# Antibody Fv variants against a DUF35 domain-containing protein

The surface covered by the starting antibody Fv comprised nonpolar strand and helix residues and several partly charged loops of its target, a DUF35 domain-containing protein from Natrialbaceae. All structures and binding effects described here, however plausible, were computed rather than measured.

Target sequence: MQPWFVDFAEGIDDGDPIYLACAECGSTALPPRTVCPECGTRTLEERSLAETATVTASTTIFSSIPEFADETPYTVVIAAFDEGVQLTGQLRGADEVDRGESVTVNVEERGDDEWLITFSPTD

Starting design: VH: QVQLVESGGGVVRPGRSLRLSCAASGFVLEFYDMNWVRQAPGKGLEWVAYISDDGDDKYYRDSVKGRFTISRDDSKNTLYLQMNSLRTEDTAVYYCARVQVLGFSAFLTLTYLDVWGLGTTVTVSS VL: DIVMTQSPLSLSVTPGEPASISCRSSQSDGPSLSSMFADWYLQKPGHSPQLLIYLTLLRASGVPDRFSGSGSGTEYTLKISRVEAEDVGVYYCMQSDDSSSTFGQGTKLEIK

Here is the predicted structure of the unmutated complex.
Amino acid sequence: MQPWFVDFAEGIDDGDPIYLACAECGSTALPPRTVCPECGTRTLEERSLAETATVTASTTIFSSIPEFADETPYTVVIAAFDEGVQLTGQLRGADEVDRGESVTVNVEERGDDEWLITFSPTD
Amino acid sequence: QVQLVESGGGVVRPGRSLRLSCAASGFVLEFYDMNWVRQAPGKGLEWVAYISDDGDDKYYRDSVKGRFTISRDDSKNTLYLQMNSLRTEDTAVYYCARVQVLGFSAFLTLTYLDVWGLGTTVTVSS
Amino acid sequence: DIVMTQSPLSLSVTPGEPASISCRSSQSDGPSLSSMFADWYLQKPGHSPQLLIYLTLLRASGVPDRFSGSGSGTEYTLKISRVEAEDVGVYYCMQSDDSSSTFGQGTKLEIK
């Protein structure tokens, strides 16, 4: 598990996930970088990611890698945050979710420094 | 404006070498994985090679292994493909393409080719 | 290695009518999460390929909403709800595993 991802996932678990954004062009730097990946400036700002996002796509997985084989079928969600960050995670608390629905981001620890991003419907 | 421009194509005889360049502008190459993709005349797209953002991982289609080398010079914002021992079947338009990554877990890394170059033509004939 | 098989290889469509292209992945070694999705590229006549649909479902920037993608198991579908003259070209599906990428054979779309 990459160190930057572990830090990011722990931030989600703590309710304050941090990502970098370019102050000049607005591009996000996730994974974190020392310079903007789009324009090359060093003017990167820490931003806190929102707890909620909007579903842009989902799909149901019926056959998966060994780590998730006992958990099929499950739904993978792609969700967009207002800041322009997109994340992929597994759906929790529902069997299905539609495009445009609001979801809350969370994480599940699956082992020592192993994290899984999850989304659940926002009440 | 994000752009990729290839150069270095030409007409060569079998067994010769060419070096292709792919100049990136509008983004910092250093932070992106990159691909070379080719298209033989009248044929479909064929993946050729991949290089990771740090340059430590390189993968090639079987038919070019040992003959082609992908490389990058991030200080010049430029990707390269060194093509040695060229064969007639290497005749194609060569595109570089930027790899975009979505997926931030150890078990879910998703990639796609979001920016393509203009292409450079390589013709290998006697 | 993945093999991507497209069907049909050629389409001739009357303007305003729908079109559908399928792509099937050969997954022989068990699923990879990266191989649960496919991308679609359009190459217009005389142009470089351009990203059309990524991750099976998502339209690339600037792509009209008459284009949609779907998937079930190892089969992926691109649909155009109403074909326009500008949609002429060759459509390719693509899938990657950890060390390689594979394109389908291409589907040529023409206007009747």

Numbering is sequential along each chain and follows no antibody scheme. Initially, heavy-chain CDR-H1 lay against the target loop around P37, and CDR-H3 reached target W4, F5 and F68. The light chain covered target T56–T59, I61, I65 and I78. Each candidate was built on, and compared with, the best design so far (the baseline).

1. The heavy-chain V28F/light-chain P31A candidate was predicted to bind about as well as the baseline, which was kept. Valine had packed against target P37 and hydrogen-bonded to its backbone, whereas phenylalanine found no stable partner. Heavy-chain bonds to target E38 also disappeared, while light-chain position 31 still only grazed target I65. These losses left the neutral outcome unexplained.

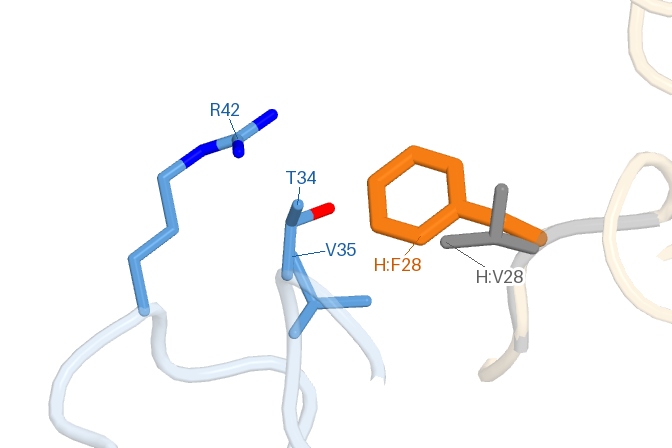
Heavy-chain V28F near target T34, V35 and R42, with the old binder overlaid on the new pose (old side chain gray, new orange, target blue). Dashes in these pictures mark polar contacts in a single prediction; the text goes by what most predictions agree on, which may be fewer bonds.

2. Adding heavy-chain F107K was expected to make little difference to binding, and it was not adopted. Lysine gave up packing against target F68 for a salt bridge with target E67, while heavy-chain R98 lost its bridge to target E38. Gain and losses may have cancelled.

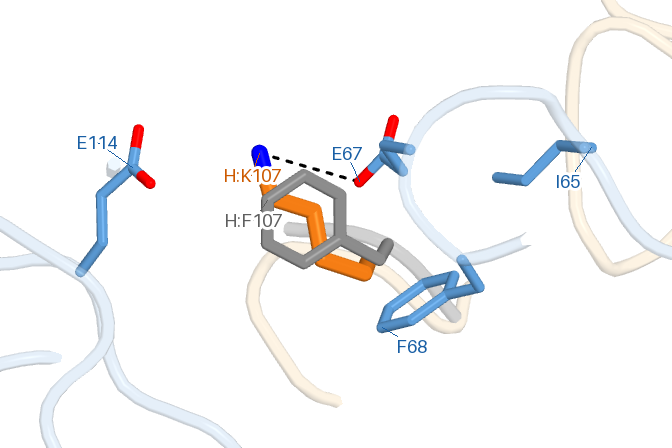
Heavy-chain F107K with target I65, E67, F68 and E114.

3. The modelled complex with light-chain P31Y was about as tight as the baseline, which stood. Despite its larger ring, tyrosine merely brushed target I65, as proline had.

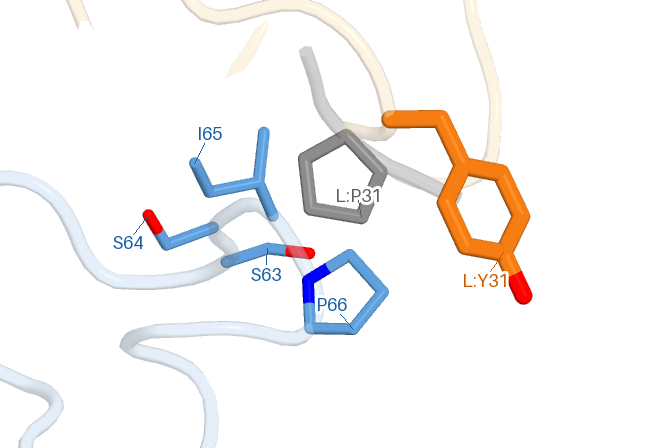
Light-chain P31Y beside target S63–P66.

4. With heavy-chain R98T, predicted binding suffered. Arginine had formed a salt bridge with target E38, which short, neutral threonine cannot supply. That explanation remained tentative because the candidate could not be placed reliably on the target.

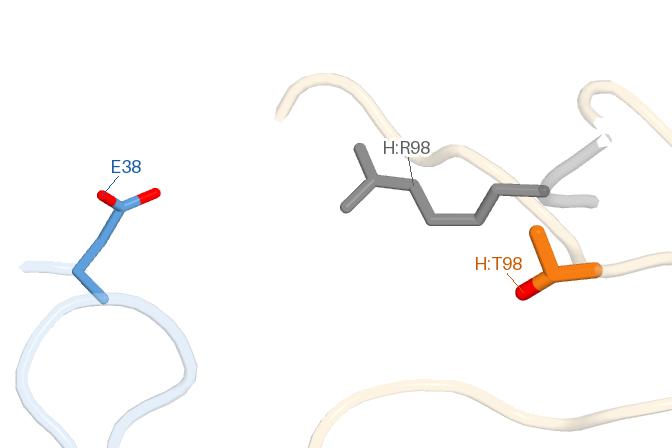
Heavy-chain R98T with target E38.

5. Light-chain G30K/M36Q was a predicted improvement and became the baseline. Glutamine preserved methionine's packing against target I61 and added a hydrogen bond to the target S63 backbone. Position 30 made no lasting contact before or after, and some packing elsewhere was lost. The new bond may have helped, but neither change was tested alone.

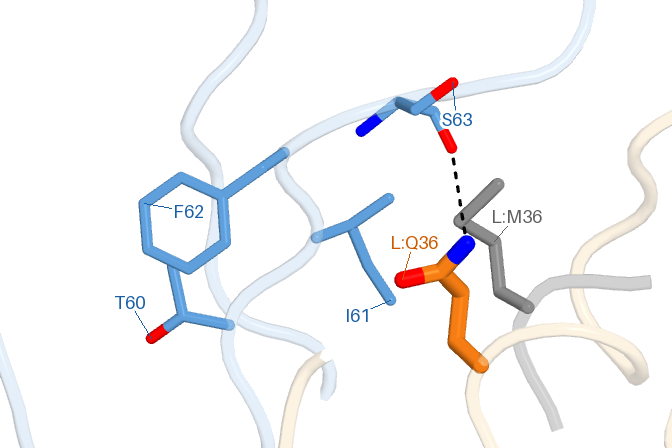
Light-chain M36Q beside target T60–S63.

6. When heavy-chain Y32K/light-chain P31Y was introduced, computed affinity went down. Lysine replaced a hydrogen bond to target E38 with a salt bridge, and the new tyrosine lay against target S64, I65 and P66. However, CDR-H3 lost packing against target I65, T88 and L116, which possibly outweighed those gains.

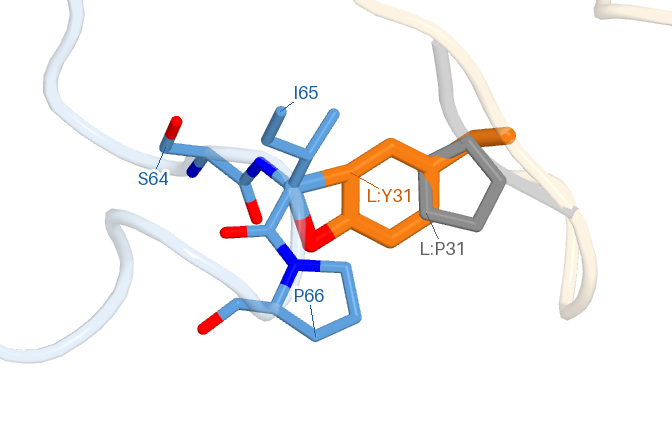
Light-chain P31Y with target S64–P66, the old binder overlaid on the new pose.

7. Heavy-chain D53E/light-chain P31L gave an about equally effective binder in the prediction and was not retained. The longer acid maintained the salt bridge with target R33, and leucine, like proline, scarcely reached target I65.

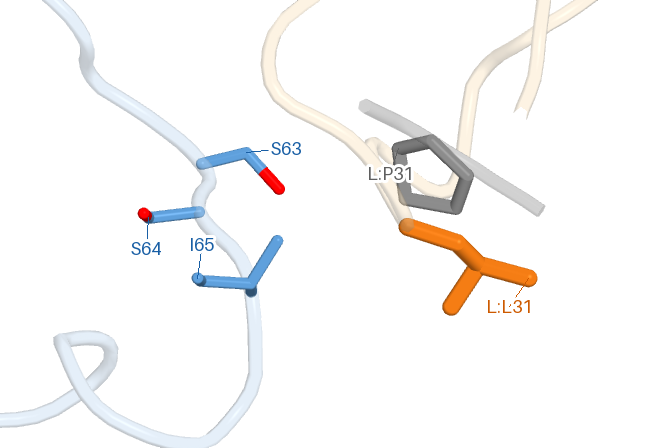
Light-chain P31L near target S63–I65.

8. Adding heavy-chain G103Y was expected to tighten binding, and it was carried forward. Glycine had only skimmed target T88, whereas tyrosine nestled against target Q2, W4, F5 and P31. The binder shifted, with heavy-chain F104 leaving target W4 and engaging target F68, V76 and T88. The benefit probably came from both rings covering largely nonpolar surface.

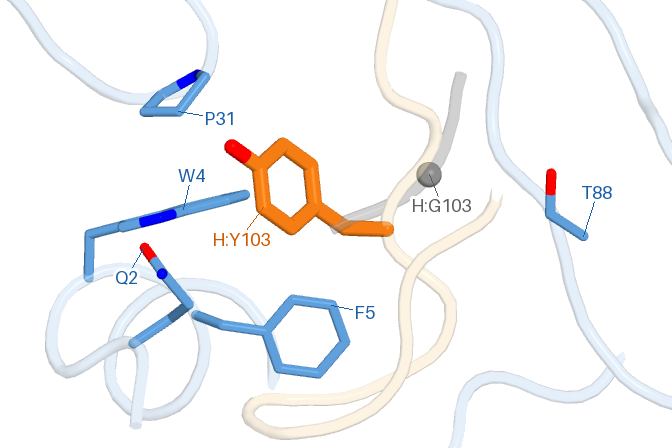
Heavy-chain G103Y among target Q2, W4, F5, P31 and T88.

9. The complex with heavy-chain S105F was modelled as less tight than the baseline. Serine had made only glancing contacts, while phenylalanine pressed against target M1, R110, W115 and L116. Its bulk may have disturbed its neighbors: heavy-chain Y103 lost target Q2 and F5, and heavy-chain A106 lost its backbone hydrogen bond with target Q2.

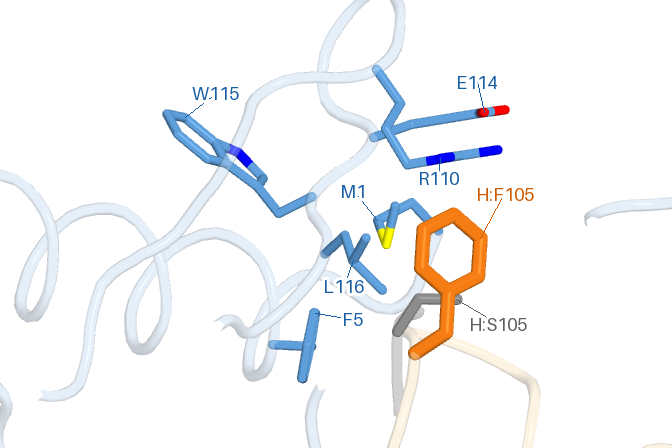
Heavy-chain S105F with target M1, R110, W115 and L116.

10. For light-chain L58W, predicted binding declined. Leucine had rested on target T56, A57 and I78. Tryptophan exchanged target T56 for S58, and light-chain L55 lost contact with target I78, suggesting that the large ring fitted this strand surface less well.

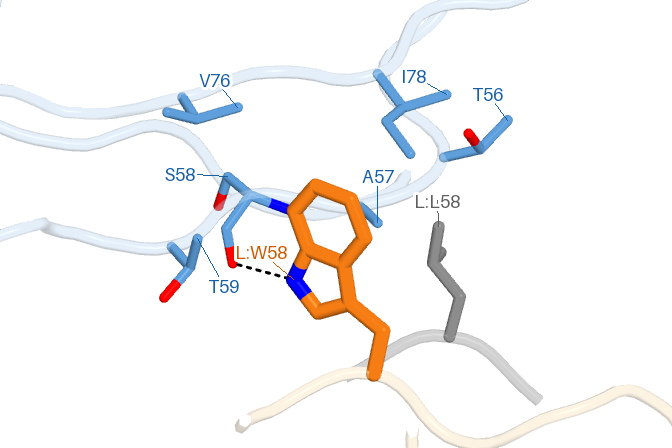
Light-chain L58W against target T56–T59, V76 and I78.

11. Heavy-chain Y103D was a large predicted regression from the baseline. Tyrosine's packing against target Q2, W4, F5 and P31 dwindled to a faint contact with W4, and heavy-chain F104 lost target F68, V76 and L116. A short, charged side chain presumably could not replace a ring on this mostly hydrophobic patch.

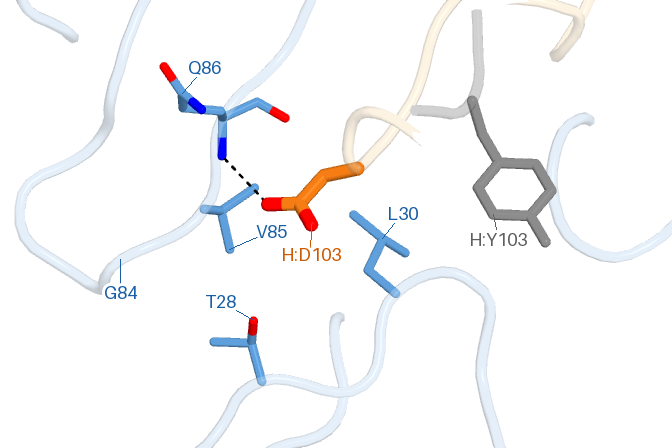
Heavy-chain Y103D near target T28, L30 and G84–Q86, the old binder overlaid on the new pose.

12. When heavy-chain A106S was made, computed affinity went up, giving a new baseline. Alanine had touched target M1, Q2 and F5, with a backbone bond to Q2. Serine kept target F5 but hydrogen-bonded to the backbone of target D113 and W115, while heavy-chain Y103 gained backbone bonding to target T88. The small hydroxyl group plausibly helped seat the loop against the strands.

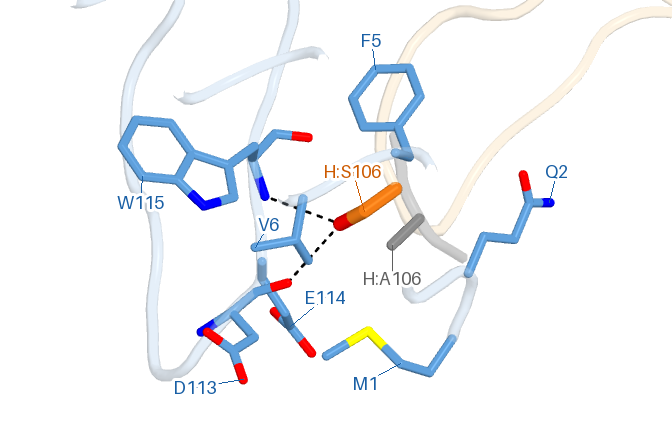
Heavy-chain A106S with target M1, Q2, F5 and D113–W115.

13. The light-chain Q36G candidate was predicted to be a weaker binder than the baseline. Removing the side chain nearly abolished packing against target I61. The bonds from heavy-chain R98 and Y103 to target E38 and T88, respectively, also vanished, so glutamine may have steadied the wider interface.

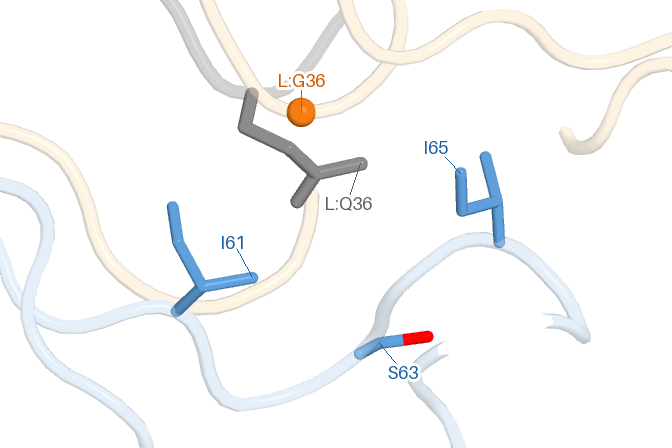
Light-chain Q36G near target I61, S63 and I65.

14. Adding heavy-chain F104T/light-chain F37R was expected to make binding far weaker. Heavy-chain F104 had contacted target F68, V76, T88, G89, Q90 and L116; threonine retained only T88 and the backbone bond to target I117. Arginine lost light-chain F37's packing against target T59 and V76. The loss of either ring, or both, could have been responsible.

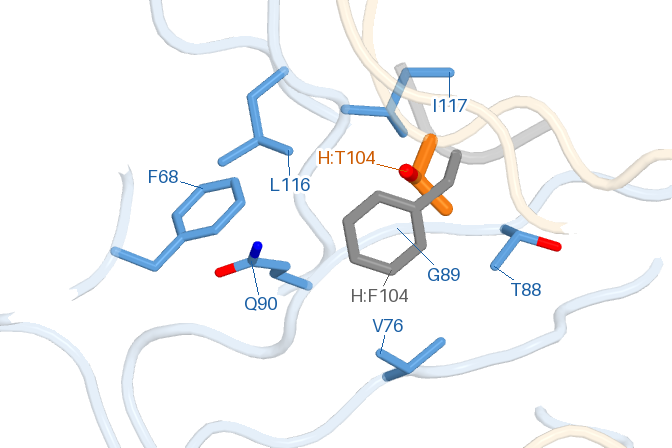
Heavy-chain F104T among target F68, V76, T88–Q90, L116 and I117.

15. The modelled complex with heavy-chain F107L/L108S was tighter than the baseline, and both changes were kept. Position 107 stayed against target E67 but released target E114. Position 108 traded packing against target E67 and F68 for a hydrogen bond to E67, which heavy-chain S105 now also bonded. Hydroxyl groups probably suited this acid, although the changes were not separated.

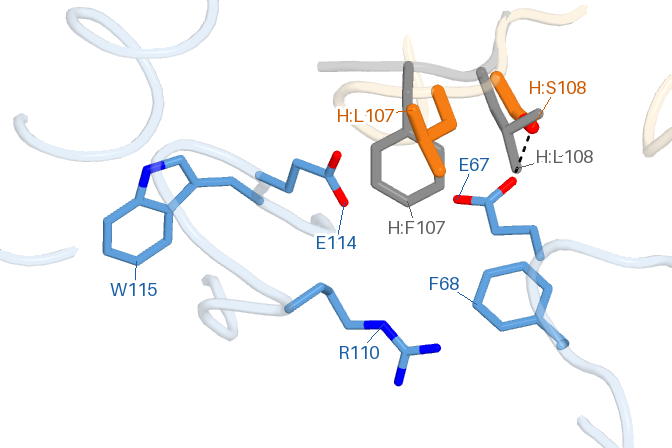
Heavy-chain F107L/L108S with target E67, F68 and E114.

16. With light-chain L33R/F37M, predicted binding suffered greatly. Arginine largely lost leucine's contact with target I65, and methionine kept target I61 but not T59 or V76. CDR-H3 also lost contacts with target Q86 and T88. Poorer hydrophobic coverage was a likely cause, but each change's share was unknown.

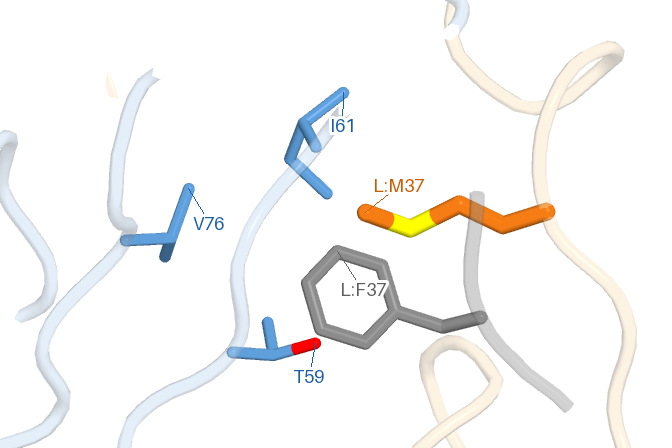
Light-chain F37M with target T59, I61 and V76.

17. Heavy-chain F104V/light-chain L33P was a predicted regression from the baseline. Valine only grazed target F68, T88 and L116, where phenylalanine had packed, and lacked the backbone bond to target I117. Proline hardly reached target I65, leucine's former partner. The binder shifted, and heavy-chain D53 lost its salt bridge with target R33. Either smaller side chain may have contributed.

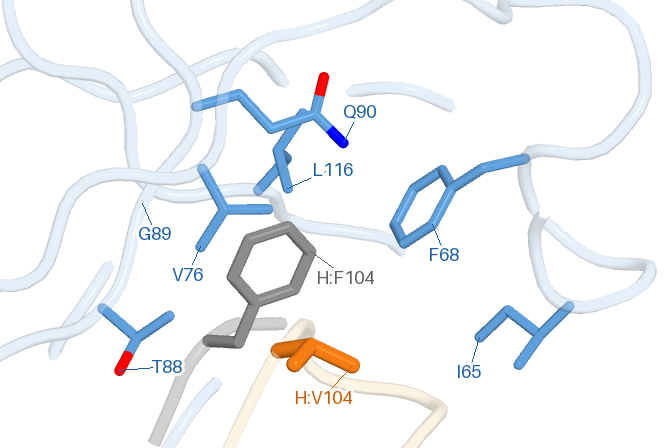
Heavy-chain F104V near target I65, F68, T88 and L116.

The best design overall was candidate 15, carrying heavy-chain G103Y/A106S/F107L/L108S and light-chain G30K/M36Q. It was predicted to bind far better than the starting design, with a confidently modelled interface.

Final design: VH: QVQLVESGGGVVRPGRSLRLSCAASGFVLEFYDMNWVRQAPGKGLEWVAYISDDGDDKYYRDSVKGRFTISRDDSKNTLYLQMNSLRTEDTAVYYCARVQVLYFSSLSTLTYLDVWGLGTTVTVSS VL: DIVMTQSPLSLSVTPGEPASISCRSSQSDKPSLSSQFADWYLQKPGHSPQLLIYLTLLRASGVPDRFSGSGSGTEYTLKISRVEAEDVGVYYCMQSDDSSSTFGQGTKLEIK

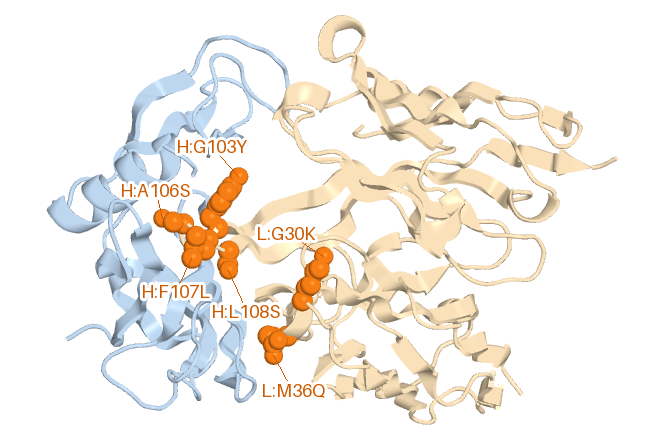
The final complex, with the target pale blue, the binder pale orange and side chains that differ from the start as orange spheres.

The predictions favored an aromatic core in CDR-H3, with heavy-chain Y103 against target W4 and P31, and heavy-chain F104 against target F68, V76 and L116. Backbone hydrogen bonds tied this loop to target T88, W115 and I117. Small polar side chains suited the surrounding positions: heavy-chain S106 bonded to the target backbone, and heavy-chain S105 and S108 to target E67. Complementary charges met another target loop, with heavy-chain R98 facing target E38 and either acid at heavy-chain 53 facing target R33.

On the light chain, the favored design placed L33 on target I65, Q36 on target I61, aromatic F37 across target T59, I61 and V76, and L58 on target T56, A57 and I78. The predictions argued against an acid at heavy-chain 103, bulky rings at heavy-chain 105 or light-chain 58, and truncation of heavy-chain R98 or light-chain Q36. Replacing heavy-chain F104 or light-chain L33 or F37 was also disfavored, though only in paired changes. Varying light-chain P31 brought no evident predicted benefit.